Q: The target is a pyrophosphatase from Paenibacillus.

Target sequence: MKFNDVVERVEKVSSQYCRKFNIERDNDWFLLKIQEELGELVQCYLESAGKARSRGRSLEELKENFQNELVDLLCLTMAMARFNDLELEEAIQEKWLK

Starting minibinder: ENIKSLKKISLEEFEKRLEKVSKESKAAAILFANYYLSYKFFEFFYNSDKTPKSQKKLAKKLMEKAEKQHEELAKKYKALQ

In silico complex, binder last:
């Protein structure tokens, strides 16, 4: 699956979810959600790295939670970029992969 | 336990508490900063007249979540009490 195909599918999932729950996606919503998920990622990382109390969860559960929060943050940024008509693959090529 | 609300912690007090708690635990310091800064971020959206009503509702919910997270952290660290 190509990167741009992933972005388009992520956008469809995000827009369908928000329509189902009567959520108006705007840039304020994306910023609020991205900040929330960044906070969750920090929490999960510290638990998975043994730097905060794990509350009795297994190592496999902690690793899965960290992966899921990282995916959530990534997909929110993809959806926000698409919402703003940004072409992420081209931007990544120019900014990071030159 | 009389945990001071994030709403009532000034930036100056935040900096002082952050330094103190960092001497106890780097992880606790990171979590404290995460909750405080997230709260102030959400609070900005909540208080701004330019934020749509539905997003003010979301911001308020996220402020409350950050307060609860801070309260639980602060129970464990004297520097945050």
């Amino acid at each position: 699956m190509k990167f741009n195909d992933v972005v388009e599918r992520v956008e469809k999932v995000s827009s369908q979810y928000c329509r189902k729950f009567n959520i108006e996606r705007d840039n304020d919503w994306f910023l609020l959600k991205i900040q929330e998920e960044l906070g969750e990622l920090v929490q999960c990382y510290l638990e998975s790295a043994g730097k905060a109390r794990s509350r009795g969860r297994s190592l496999e559960e902690l690793k899965e939670n960290f992966q899921n929060e990282l995916v959530d943050l990534l997909c929110l940024t993809m959806a926000m970029a698409r919402f703003n008509d940004l072409e992420l693959e081209e931007a990544i090529q120019e900014k990071w992969l030159k | 336990e009389n945990i001071k609300s994030l709403k009532k912690i000034s930036l100056e007090e935040f900096e002082k508490r952050l330094e103190k708690v960092s001497k106890e635990s780097k992880a606790a310091a990171i979590l404290f900063a995460n909750y405080y800064l997230s709260y102030k971020f959400f609070e900005f959206f909540y208080n701004s007249d330019k934020t749509p009503k539905s997003q003010k509702k979301l911001a308020k919910k996220l402020m409350e979540k950050a307060e609860k997270q801070h309260e639980e952290l602060a129970k464990k660290y004297k520097a945050l009490q």

A: All structures and outcomes here are computed predictions, with no experimental measurement behind them.

Q: Binder Gln55, in helix 3, hydrogen-bonds to the backbone of target Glu24 and rests against Trp29. How does Q55N affect binding?

A: Predicted binding is impaired, so the starting design remains the baseline. The candidate has no reliable placement on the target. Asparagine keeps the amide but is one carbon shorter, perhaps too short to make the same bond.

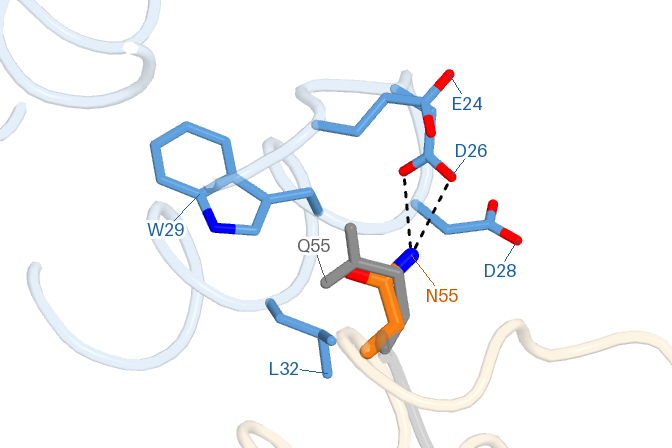
Q55N near target Glu24 and Trp29, with the old side chain gray, the new one orange and target residues blue. In every panel, a dashed line is a polar contact in that particular model; the text follows the consensus of the predictions, so the two can differ.

Q: Binder Thr51, in a loop, grazes target Asp28, while Ala59, in helix 3, touches target Leu32. Do T51F and A59R together improve the binder?

A: It appears not; predicted binding is about the same, and neither is kept. Phe51 finds no lasting partner, while Arg59 still meets target Leu32, possibly through its hydrocarbon stem.

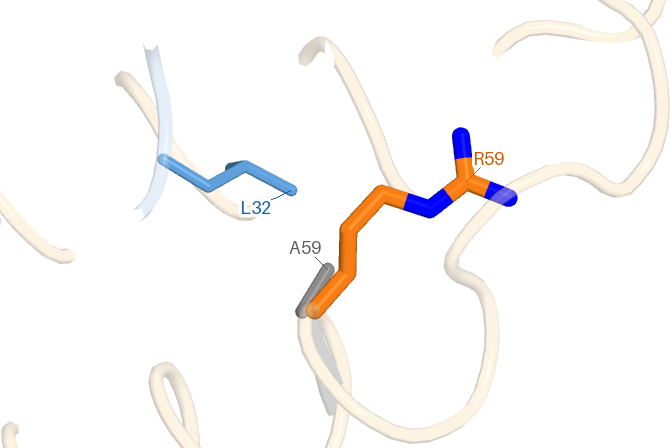
A59R beside target Leu32.

Q: Binder Lys76, in helix 3, lies near the positive charge of target Arg55. After K76E, is binding more or less avid?

A: More avid, by the prediction, and K76E enters the baseline. Glu76 lies against target Arg53 and forms a salt bridge with it, probably replacing repulsion with attraction. Elsewhere, binder Phe42, Leu58 and Gln69 gain contacts with target Glu36, Trp29 and Glu40, respectively.

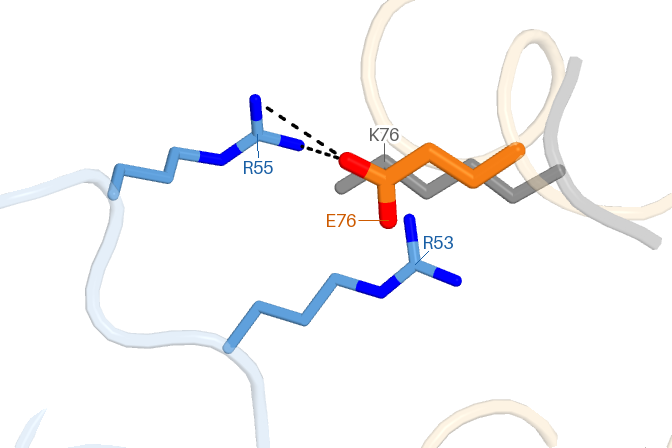
K76E with target Arg53 and Arg55.

Q: Binder Phe45, in helix 2, sits against target Asp28, Leu31 and Leu32. Does F45L strengthen or weaken the complex?

A: It greatly weakens the modelled complex, leaving no trustworthy binding arrangement. Leucine is also hydrophobic, but probably cannot cover this patch as the broad ring does.

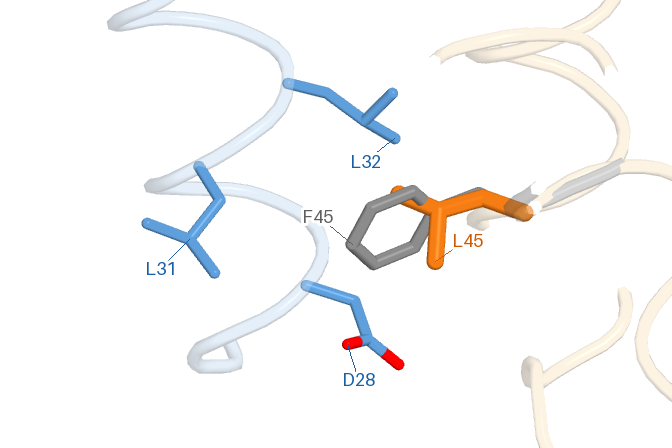
F45L facing target Asp28, Leu31 and Leu32.

Q: Binder Gln55 now touches target Asp26 as well as Trp29 and the Glu24 backbone. What is the binding outcome of Q55V?

A: Severely impaired binding is predicted, with the binder's position uncertain. Valine's side chain cannot hydrogen-bond, and its branching near the backbone suits helices poorly; either could contribute.

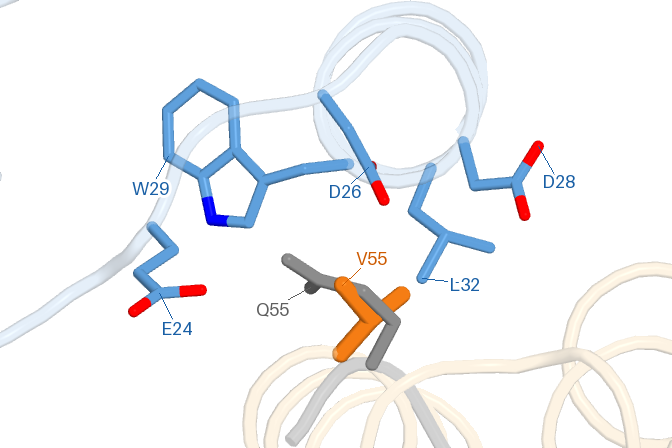
Q55V near target Glu24, Asp26 and Trp29.

Q: Binder Phe42, in helix 2, contacts target Leu32, Gln35 and Glu36. Is the binder improved by F42A?

A: Apparently not; computed binding hardly changes, and Phe42 stays. Ala42 only brushes target Leu32, while binder Leu58 picks up target Lys33. The ring seems to contribute less than its contacts suggest.

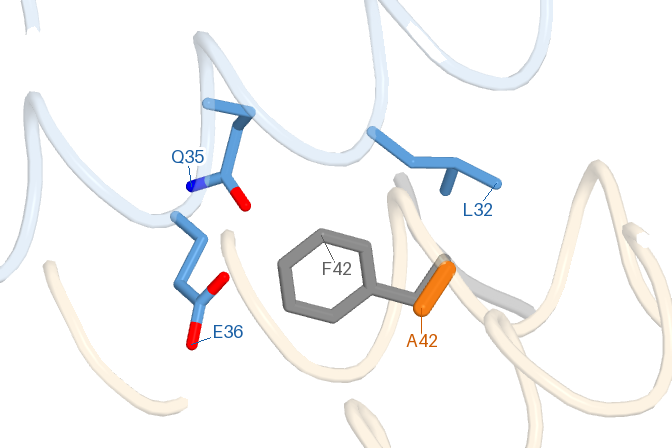
F42A with target Leu32, Gln35 and Glu36.

Q: Its neighbour Phe41 lies against target Leu31, Leu32 and Gln35. After F41L, does the binder hold more or less avidly?

A: Less avidly, the prediction suggests. Leu41 retains only target Gln35, and binder Phe42 and Phe45 lose target Glu36 and Leu31, respectively. The ring probably supplies the reach needed to cover the target's leucines.

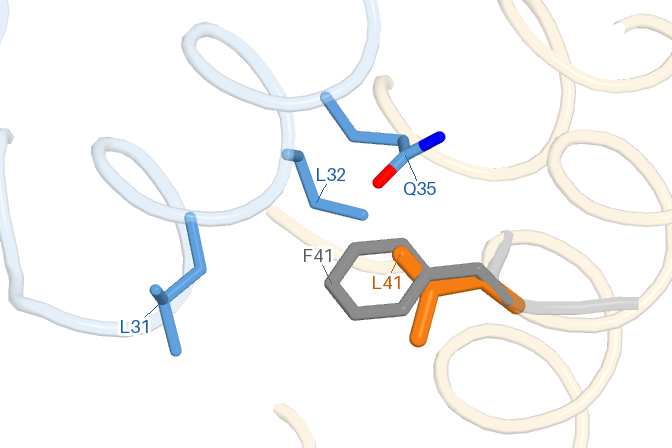
F41L beside target Leu31, Leu32 and Gln35.

Q: Binder Leu62, in helix 3, nestles against target Leu32 and Glu36. Does L62F make the complex stronger or weaker?

A: Much weaker, as modelled, and no dependable structure of the complex emerges. A rigid, bulkier ring may not fit the space that leucine occupies.

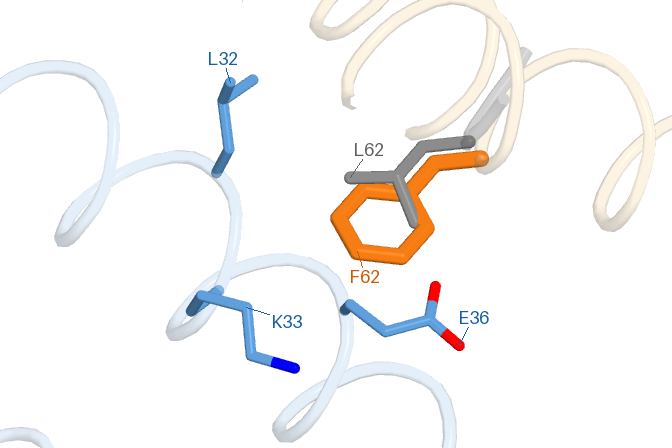
L62F near target Leu32, Lys33 and Glu36.

Q: Binder Gln55 still meets target Glu24, Asp26 and Trp29. How would you characterise binding with Q55R?

A: It is predicted to be impaired. The placement is too uncertain to assign contacts. Although the nearby target residues are acidic, arginine may be too long for this site.

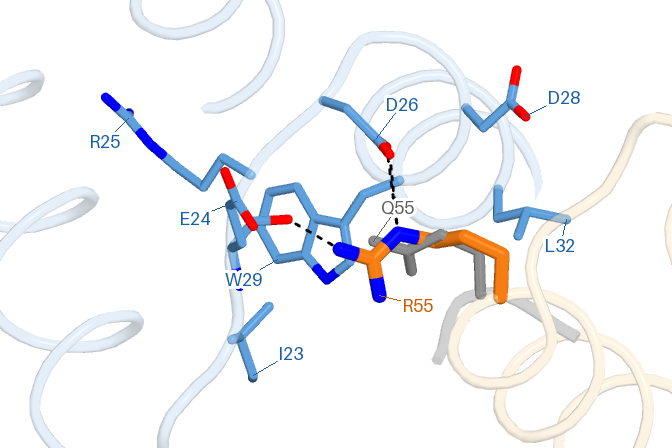
Q55R among target Glu24, Arg25, Asp26 and Trp29.

Q: Binder Asn34, in helix 2, hydrogen-bonds to the backbone of target Gly39 and touches Val42. Is N34G an improvement?

A: It appears not; predicted binding worsens sharply, with no convincing fit to the target. Glycine removes the bonding side chain and may also loosen the helix.

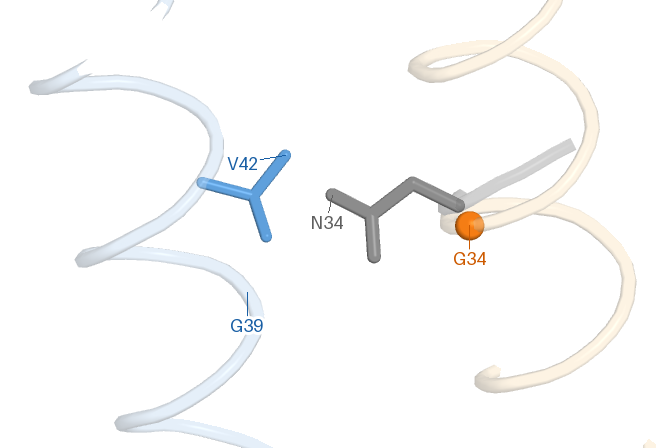
N34G opposite target Gly39 and Val42.

Q: Binder Glu76 forms a salt bridge with target Arg53. Does E76D make binding more or less avid?

A: More avid, as computed, so Asp76 joins the baseline. It keeps the same packing and salt bridge with target Arg53, so the contacts do not explain the gain.

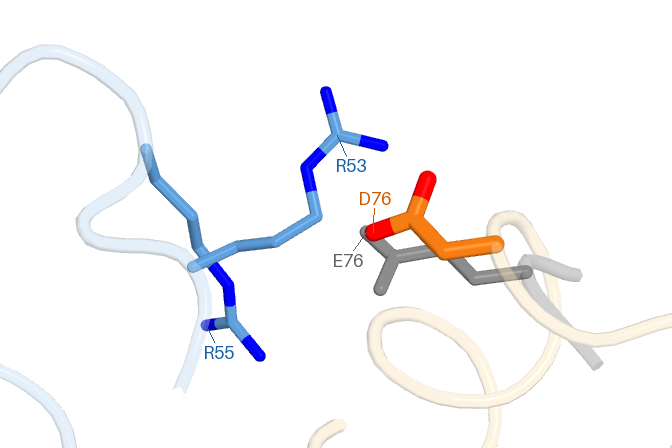
E76D beside target Arg53 and Arg55.

Q: Binder Pro52, in the loop before helix 3, only skims target Asp26 and Asp28. Does P52K strengthen or weaken the complex?

A: It strengthens the predicted complex and is carried forward. Lys52 lies along target Glu24 and forms a salt bridge with it. A flexible, positive side chain plausibly suits this acidic stretch.

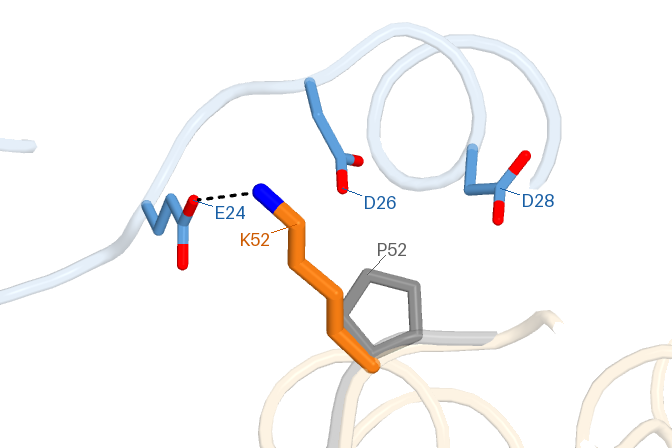
P52K with target Glu24, Asp26 and Asp28.

Q: Binder Phe41 covers target Leu31, Leu32 and Gln35. What does F41H do to binding?

A: It impairs predicted binding. His41 touches and hydrogen-bonds to target Gln35 but loses both leucines. As with F41L, the lost hydrophobic contact is the likely cost.

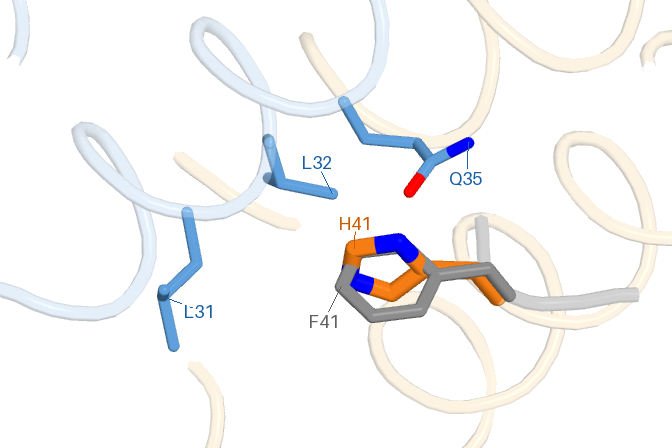
F41H facing target Leu31, Leu32 and Gln35.

Q: Binder Leu58, in helix 3, contacts target Trp29, Leu32 and Lys33. Does L58D give a better binder?

A: It seems not; expected binding is far worse, and the candidate cannot be placed reliably. Burying a carboxylate against tryptophan and leucine is probably costly, even with a lysine nearby.

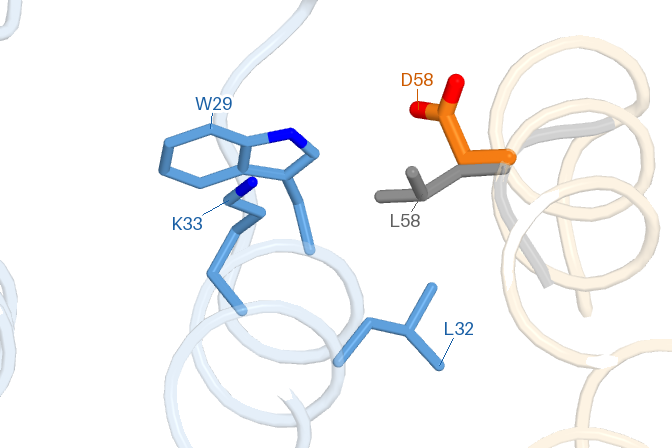
L58D near target Trp29, Leu32 and Lys33.

Q: In the current baseline, binder Asp76 makes salt bridges with target Arg53 and Arg55. After D76W, is binding more or less avid?

A: Less avid, according to the prediction. Trp76 leans on target Arg53, and binder Ala27 gains target Ala52, but the salt bridges vanish. Negative charge seems to matter more here than bulk.

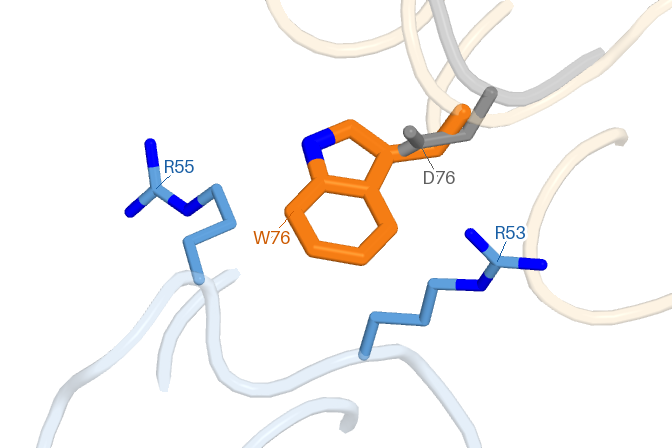
D76W with target Arg53 and Arg55.

Q: Binder Gln55 bonds to the target's Glu24 backbone and touches Asp26 and Trp29. Does Q55H strengthen or weaken the complex?

A: It weakens the modelled complex. His55 keeps the backbone bond, contacts target Glu24 and Trp29, and hydrogen-bonds to Asp26. However, binder Phe45 and Ala59 lose target Leu31 and Leu32, respectively, so accommodating the ring may disturb nearby packing.

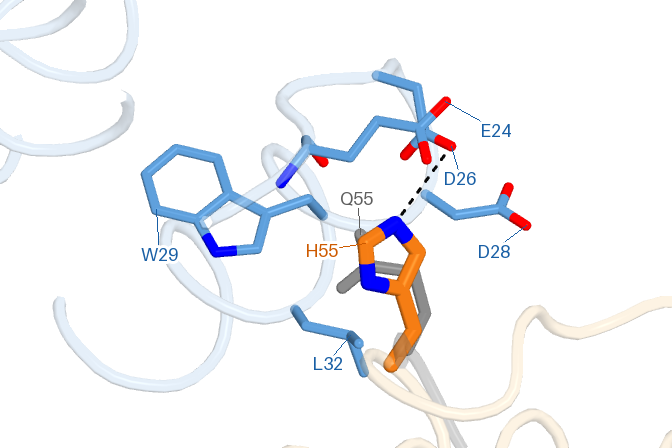
Q55H beside target Glu24, Asp26 and Trp29.

Q: The baseline retains Gln55 and its contacts, while binder Glu72, in helix 3, makes a backbone hydrogen bond and a salt bridge with target Arg55. What is the outcome of Q55N with E72D?

A: Improved binding is predicted, and both substitutions are kept. Asn55 hydrogen-bonds to target Asp26 and rests on Trp29 and Leu32, while Asp72 has no stable target partner. Binder Lys52 trades packing against target Glu24 for a bond to its backbone.

Q55N alone ranks below the starting design, so context seems to matter: perhaps Lys52 now supplies the bond that Gln55 provided. Neither substitution is isolated on this baseline, so neither can take the credit.

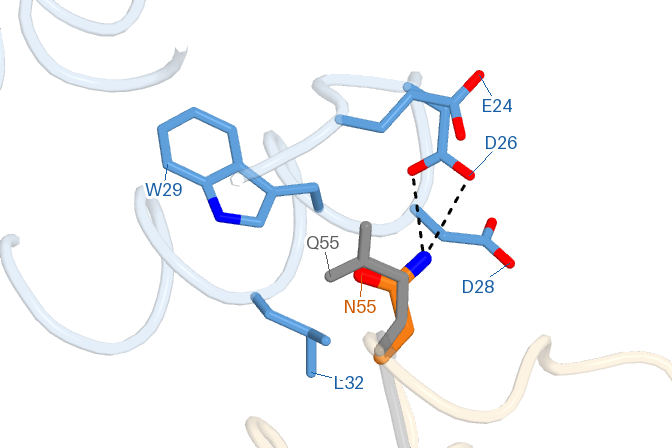
Q55N with target Glu24, Asp26, Trp29 and Leu32.

Q: Which candidate ranks best overall?

A: The one carrying P52K, Q55N, E72D and K76D relative to the start, which it far exceeds in predicted binding.

Its sequence: ENIKSLKKISLEEFEKRLEKVSKESKAAAILFANYYLSYKFFEFFYNSDKTKKSNKKLAKKLMEKAEKQHEDLAKDYKALQ

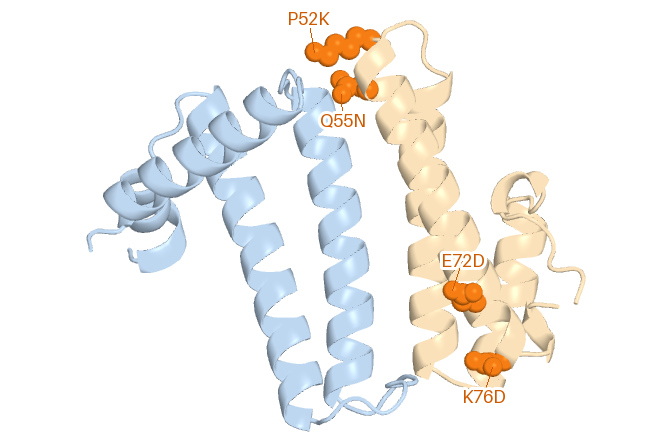
The whole final complex, with the target pale blue, the binder pale orange and side chains that differ from the start as orange spheres.

Q: What does this target want from a binder?

A: The predictions favor hydrophobic cover for target Trp29, Leu31 and Leu32, with phenylalanine at binder positions 41 and 45 and leucine at 58 and 62. The ring at 42 appears dispensable. Binder Asn34 adds a bond to the target's backbone, and Tyr35, Ser38, Lys65 and Gln69 make polar contacts whose importance is untested.

They also favor complementary charges at either end: binder Lys52 by target Glu24 and Asp26, and an acid at binder position 76, preferably aspartate, by target Arg53. Binder position 55 does best with an amide, either glutamine or, alongside Lys52 and Asp72, asparagine.

The predictions argue against leucine at binder positions 41 or 45, histidine at 41, glycine at 34, aspartate at 58, phenylalanine at 62, lysine or tryptophan at 76, and valine, arginine or histidine at 55.